Designing a minibinder for a bacterial tRNA methyltransferase domain

The target is a bacterial tRNA (guanine-N(1)-)-methyltransferase C-terminal domain-containing protein.

Target sequence: MPQEPGVGRKLIYLALVHYPVLNRHGELIASAITNLDIHDIARLARTYELSAYYLVTPLPDQQVLARRLVDHWLEGAGGGINPDRREAMGLIRIAGDIEKVRSEINLETGRSVLVYATTARKWPNSIDWPSLRKKIEDQGRDSVLLLFGTASGFDNSVLESVDGVISPIEGNREYNHLPARGAVAITLDRLLGDRN

Starting binder sequence: GLADKIIKEIKKALKSLIKLAKSSPNNSIKRNQLLFETDDGIILITLEVDYFPDDNRVEVTITIEYLNFEDDDDEEIEIEFEFELD

In silico complex, binder last:
């Protein structure tokens, strides 16, 4: 059976975070937004019925570009031609930082927000996938925000500030360089998809 | 046509980005993004330049994303190269 509307699907949020992240040289950057991340993650968020998909960047020029890209599908020709894509793009919100995302969710739901970050890195006391899935499935009263980093991943300050860091997605080998869109797909399916 | 316009805009933007990156006191990424609308979709081109002052060297990344309004297929091409400045 599909999950009932009140079970918590509408209380799950995703943020794709462009700052603070690290480039391949370990330097703190604000990464560029991309059309593919915008569209693919919006479609994933809609598929798993998330409440919203936040694009997080402090750069005003990036916020303006993100708005323009989204609006081609909400108000422009793309939305008329592809109404399914317009529906997915309707989930997108733009915010300047993670704290702004958390406060907006708190205001809109009236509930505290539990924030979980993904990472390819081994992190102490990370939460395993079955435990987090169970927590989401139980009749919890909190909103859940899932953070995904761009570029080479989050600065430590993000991982130190969240309510939990999720165990890395690991295959059979030491290669662990999933693109953000791939990490989102696997994460959402592990936490929200059908069992078995 | 459109291809010539895109190539011209890329060259102009890269020239400006390299000048900006060289003038920066920090080893930081500079970027420009060019948006082109077509009848069938949109093209987003992301240009990123990273300057390494110790070697007087730049790394350039060009990403071209095409989204067709009608299809669910999207295309991306990424080109990366580096060279030493004079």
């Amino acid at each position: 059976m599909p999950q009932e509307p009140g079970v918590g699907r509408k209380l799950i949020y995703l943020a794709l975070v462009h700052y603070p992240v690290l480039n391949r040289h370990g330097e703190l950057i604000a990464s560029a937004i991309t059309n593919l991340d915008i569209h693919d993650i919006a479609r994933l968020a809609r598929t798993y019925e998330l409440s919203a998909y936040y694009l997080v960047t402090p750069l005003p020029d990036q916020q303006v570009l993100a708005r323009r890209l989204v609006d081609h599908w909400l108000e422009g020709a793309g939305g008329g031609i592809n109404p399914d894509r317009r529906e997915a793009m309707g989930l997108i919100r733009i915010a300047g930082d993670i704290e702004k995302v958390r406060s907006e969710i708190n205001l809109e739901t009236g509930r505290s927000v539990l924030v979980y970050a993904t990472t390819a890195r081994k992190w102490p006391n990370s939460i395993d996938w079955p435990s987090l899935r169970k927590k989401i499935e139980d009749q919890g009263r909190d909103s859940v925000l899932l953070l995904f980093g761009t570029a080479s991943g989050f600065d430590n300050s993000v991982l130190e500030s969240v309510d939990g860091v999720i165990s890395p997605i690991e295959g059979n080998r030491e290669y662990n360089h999933l693109p953000a869109r791939g990490a989102v797909a696997i994460t959402l399916d592990r936490l929200l998809g059908d069992r078995n | 046509g459109l291809a010539d316009k895109i190539i011209k805009e890329i060259k102009k933007a890269l020239k400006s980005l390299i000048k900006l990156a060289k003038s920066s006191p920090n080893n930081s990424i500079k970027r420009n993004q060019l948006l082109f609308e077509t009848d069938d979709g949109i093209i987003l081109i992301t240009l990123e330049v990273d300057y390494f002052p110790d070697d007087n060297r730049v790394e350039v990344t060009i990403t071209i994303e095409y989204l067709n309004f009608e299809d669910d297929d999207d295309e991306e091409i990424e080109i990366e190269f580096e060279f030493e400045l004079d």

All structures and binding outcomes here are computed predictions, not assay results.

1. Does the binder mutation D50Q sacrifice predicted binding strength? No, it is preserved. On the binder's second strand, D50 sits close to target E27, another negative charge. Glutamine replaces that pairing with a hydrogen bond to E27, but the friendlier chemistry brings no clear gain, and the starting design remains the running best.

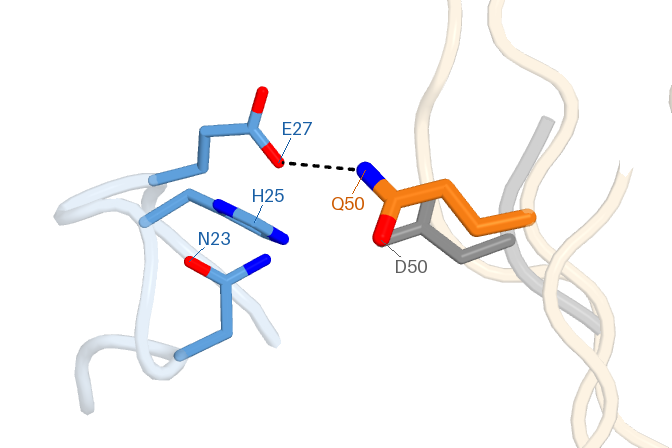
D50Q near target N23, H25 and E27, with the old side chain gray, the new one orange and target residues blue. Each close-up shows one of several predicted models, with close polar atoms joined by dashes; some don't hold up in repeat predictions, and the text doesn't count them.

2. Can Q33A/E70N/E76D be regarded as beneficial for engaging the target? No, it is predicted to be detrimental. In the running best, binder Q33 hydrogen-bonds to target Q62 and the I33 backbone and rests against L65, while binder E70 and E76 touch target I81 and L36, respectively. The variant cannot be placed reliably. Alanine's lack of a polar side chain is a plausible cause, though the mutations cannot be judged separately.

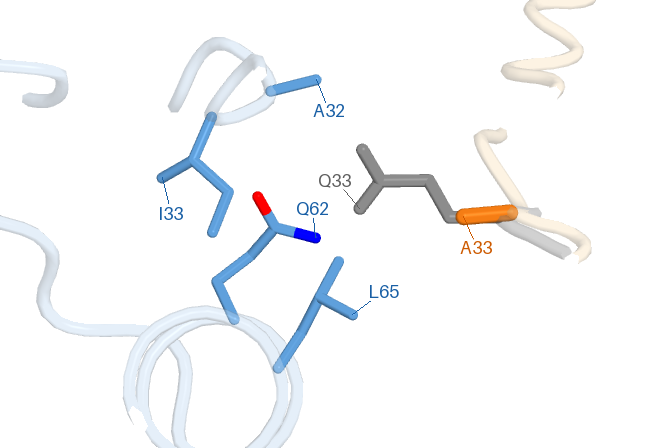
Q33A, with the variant laid onto the earlier design's pose, near target A32, I33, Q62 and L65.

3. Is E70D an improvement or a regression over the running best? Neither; its predicted binding is on par. This binder loop residue lies against target I81 as either glutamate or aspartate, suggesting that the extra methylene is dispensable. E70 stays.

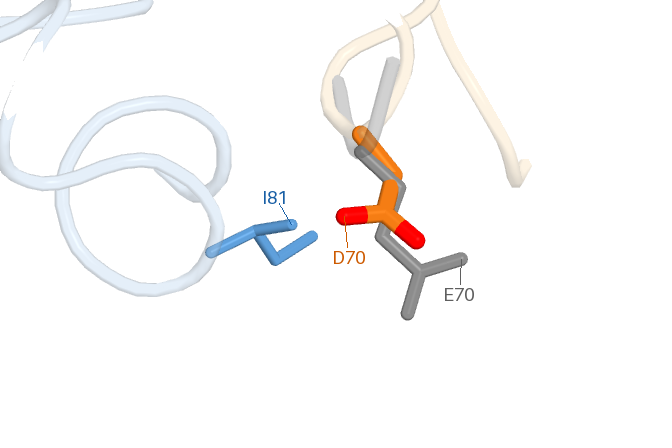
E70D beside target I81.

4. Does E65Q help, hurt or make no difference? It hurts predicted binding. Binder E65, on the third strand, touches target T34 and N35 and hydrogen-bonds to the backbone of N35 and L36, where a helix begins. Exposed backbone NH groups at a helix start suit a negative carboxylate. Glutamine has a similar shape but no charge, which may explain why the variant has no dependable pose.

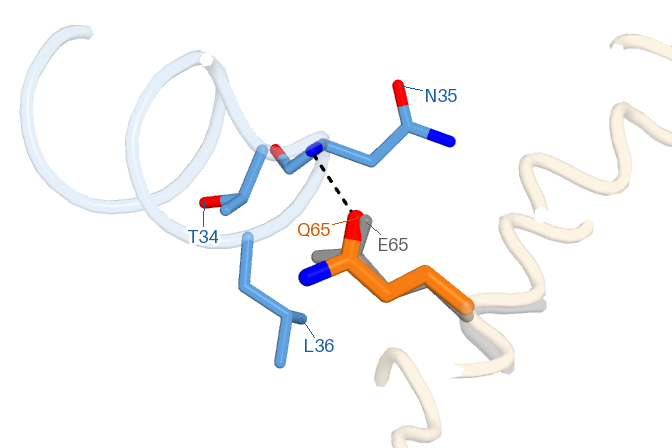
E65Q with target T34, N35 and L36.

5. Suppose we need a binder at least as good as the running best: does E59Y clear that bar? Yes, it is predicted to match it. Binder E59, on the third strand, only grazes target loop residues R24 and H25, and tyrosine finds no lasting contact. With nothing gained, E59 is kept.

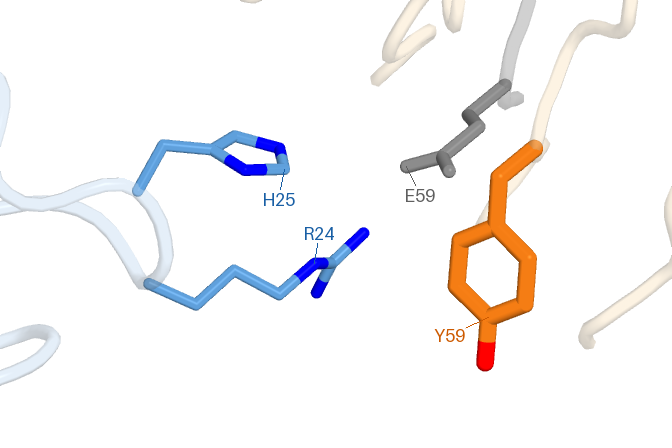
E59Y near target R24 and H25.

6. Does D50F give up any binding strength in the model? No, predicted strength holds. Phenylalanine removes the negative charge near target E27 and lies against that residue, while binder L67 gains contact with target W73. As with glutamine, relieving the apparent repulsion is not enough to displace the starting design.

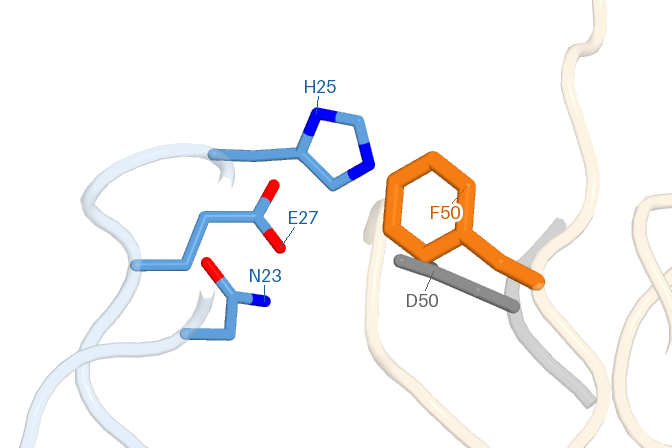
D50F with target N23, H25 and E27.

7. Can R31K be counted as a benefit? No, it is predicted to be inconsequential. Binder R31, on the first strand, hydrogen-bonds to the backbone of target A30 and leans on A32. Lysine keeps the positive charge, but the variant's placement is uncertain, so we cannot say that it keeps those contacts. R31 stays.

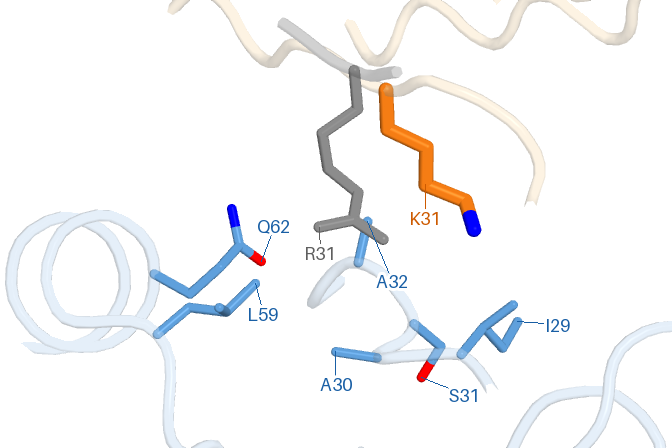
R31K among target I29, A30, S31, A32, L59 and Q62.

8. Is L47V/D50W/F69Y a step forward or back from the running best? A step forward in predicted binding, and all three mutations are carried on. In a binder loop, Y69 retains phenylalanine's contacts with target W73, G78 and I81 and its backbone hydrogen bond to N82. It also reaches target A77 and H72, hydrogen-bonding to the latter, presumably through its hydroxyl. Binder W50 replaces the like-charge pairing with packing against target E27 and I29, while binder position 47 has no regular contact before or after. Nearby, binder D71 hydrogen-bonds to target N82 and takes over the salt bridge to target R85 from binder D72. D72 also loses its backbone bond to target R43, and binder E70 leaves target I81. The aromatic changes are plausible contributors, but no variant isolates either.

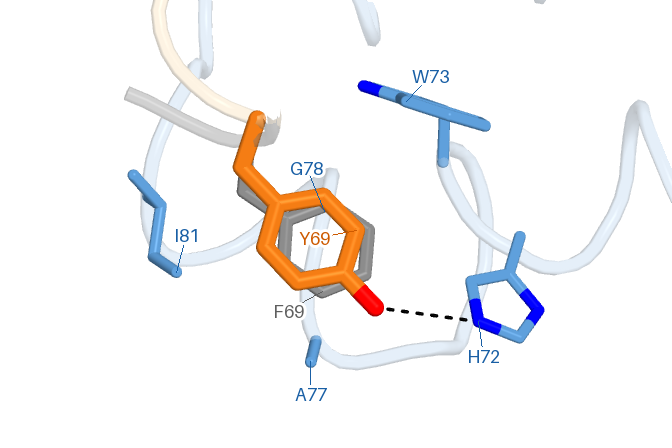
F69Y with target H72, W73, A77, G78 and I81.

9. How would you rate E65Y: helpful, harmful or neutral? Harmful to predicted binding, by a large margin. Binder E65 now fits against target T34, N35 and L36, still bonding to the backbone of the latter two. With tyrosine, no convincing arrangement emerges. Like glutamine, it lacks the carboxylate, and its bulk probably adds to the trouble.

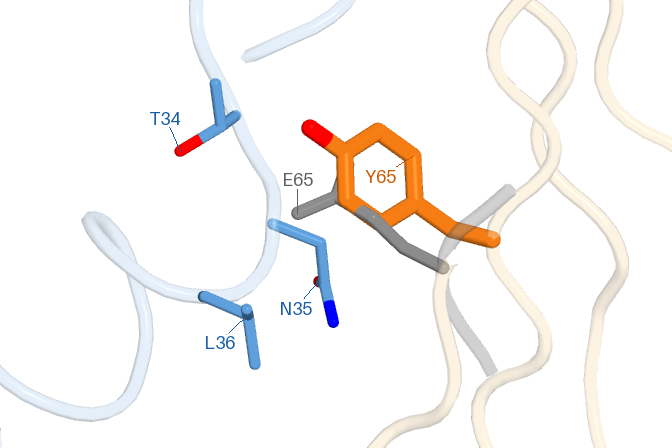
E65Y beside target T34, N35 and L36.

10. Does R31L/Q33H/D74E at least equal the running best? No, its predicted binding falls short. Binder L31 still touches target A32, and binder H33 retains the contacts with target Q62 and L65, but the hydrogen bonds to the target backbone at A30 and I33 disappear. Binder E74 trades proximity to negative target D40 for contact with L36, which binder L67 loses. Binder D72 regains its bonds to target R43 and R85 as binder D71 releases target N82 and R85. The cost cannot be assigned to any one mutation.

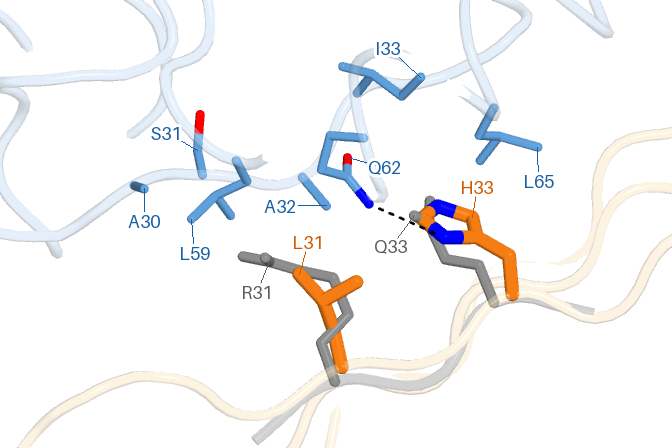
Q33H and R31L with target A30, S31, A32, I33, L59, Q62 and L65.

11. Is predicted binding strength sacrificed by L67V? No, it improves, and this variant becomes the running best. On the third strand, valine keeps leucine's contacts with target N35 and H39 and exchanges L36 for W73. Elsewhere, binder I29 meets target I29, and binder N27 loses a hydrogen bond to target E27. Valine is compact and favors strands, so it may seat the binder's sheet better.

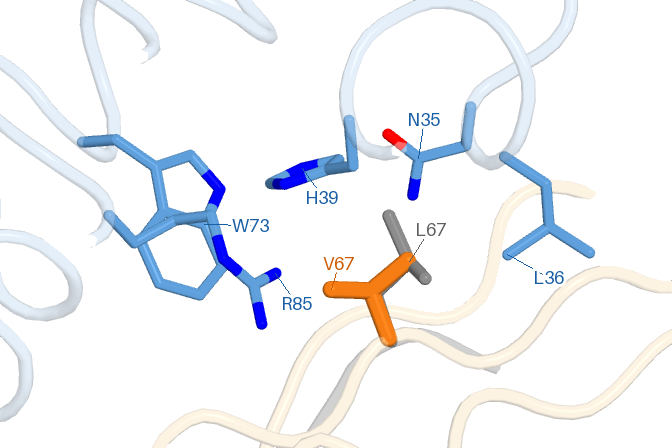
L67V among target N35, L36, H39, W73 and R85.

12. Does D72N benefit engagement of the target? No, the prediction is essentially unchanged. In the running best, this binder loop residue makes no persistent contact with the target, and neither does asparagine. Its charge appears to matter little here, and D72 is retained.

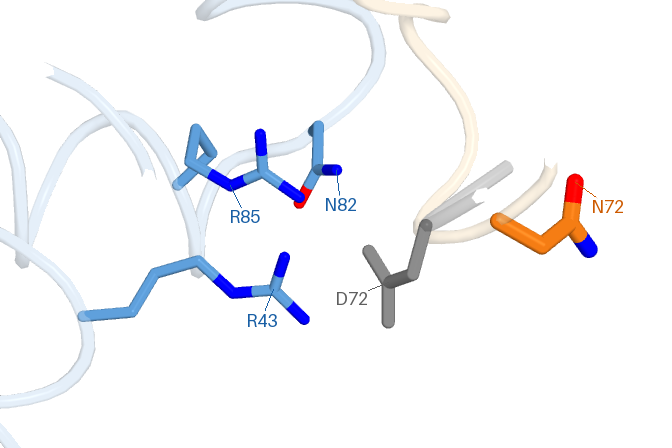
D72N near target R43, N82 and R85.

13. In terms of modelled binding, is Q33N an improvement or a regression? An improvement, and it joins the running best. On the first strand, the shorter amide keeps the hydrogen bond to target Q62 and the contact with L65, but gives up the bond to the target I33 backbone. That bond is evidently dispensable, though the contacts do not explain the gain.

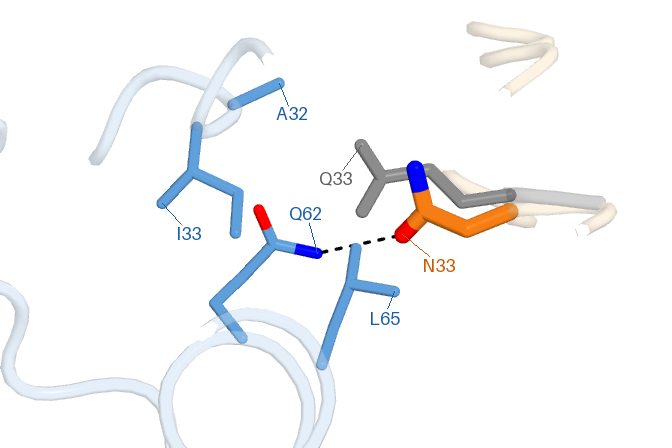
Q33N with target A32, I33, Q62 and L65.

14. What is your verdict on I29L: helps, hurts or neutral? Neutral, according to the prediction. Either isomer in this binder loop rests against target I29, suggesting that this hydrophobic contact tolerates a change in branching. The binder keeps its isoleucine.

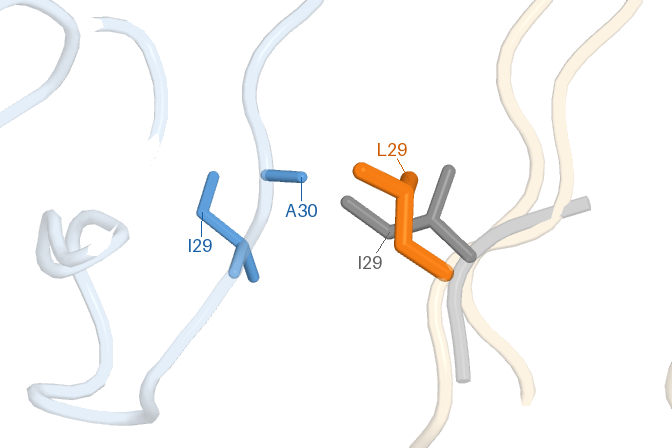
Binder mutation I29L beside target I29 and A30.

15. If the running best sets the bar, does R31N clear it? No, it is predicted to fall far short. Arginine's hydrogen bond to the target A30 backbone is lost, and asparagine only brushes target A32 and Q62. Binder I29 and W50 also lose their hold on target I29. Since lysine was tolerated earlier, length, positive charge or both probably matter here.

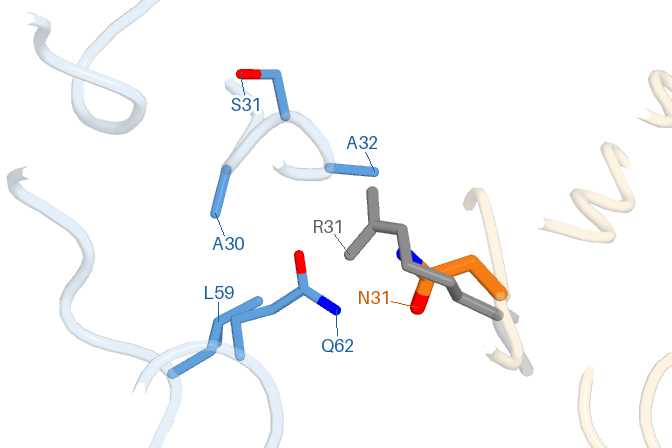
R31N with target A30, S31, A32, L59 and Q62.

16. Does I42R/L44Y/V67D cost predicted binding strength? Yes, a great deal. In the running best, binder I42 lies against target H72, binder L44 against target N35 and L65, and binder V67 against target N35, H39 and W73. The variant yields no trustworthy pose. Putting charges and a larger ring into this hydrophobic patch probably disrupts its fit, but each mutation's share is unknown.

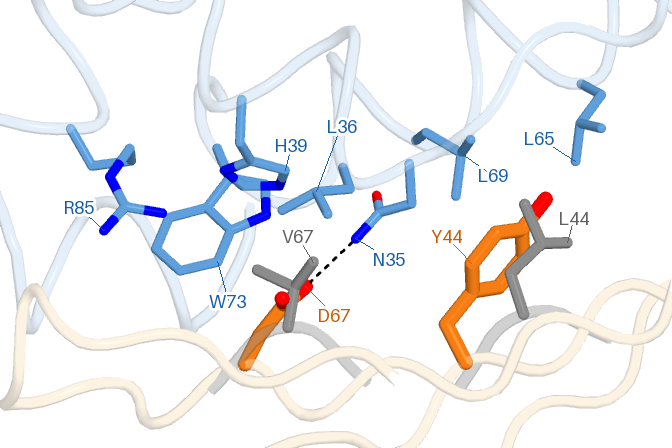
L44Y and V67D among target N35, L36, H39, L65, L69, W73 and R85.

17. Can N33M be regarded as beneficial? No, it is predicted to be strongly detrimental. Binder N33 hydrogen-bonds to target Q62 while touching L65, whereas the methionine variant cannot be positioned with confidence. Methionine offers hydrophobic surface but no amide, so losing the polar partner for Q62 is a likely cause.

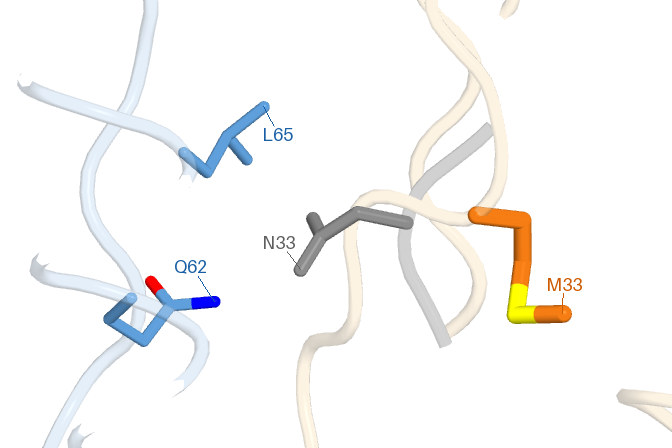
N33M beside target Q62 and L65.

The best design overall is variant 13, which carries Q33N/L47V/D50W/L67V/F69Y relative to the start. It is predicted to bind far better than the starting design, with a confidently modelled interface.

Final binder sequence: GLADKIIKEIKKALKSLIKLAKSSPNNSIKRNNLLFETDDGIILITVEVWYFPDDNRVEVTITIEYVNYEDDDDEEIEIEFEFELD

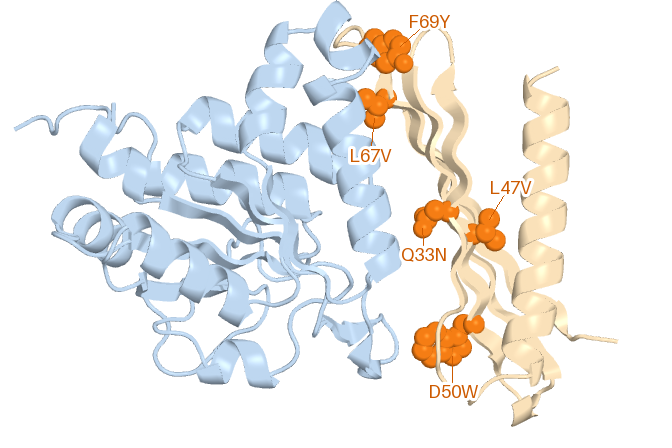
The whole final complex, with the target pale blue, the binder pale orange and side chains that differ from the start as orange spheres.

What, then, does this target want from a binder? The predictions favor glutamate at binder position 65 for the backbone of target N35 and L36, and a long, positive side chain at 31, where arginine reaches the target A30 backbone. At binder position 33 they favor a short amide that bonds to target Q62. Alongside these, binder L35, I42, L44 and V67 present a hydrophobic surface to the target's helices, with valine preferred over leucine at 67. Binder Y69, against target H72, W73 and I81, and binder W50, against target E27 and I29, are favored as part of a combination with V47.

The predictions argue against replacing the binder's carboxylate at 65, shortening 31 to asparagine, putting a nonpolar side chain at 33, or adding charge and bulk together across 42, 44 and 67. The single mutations tried at binder positions 29, 50, 59, 70 and 72 change little, even when they add a hydrogen bond or remove a like-charge pairing.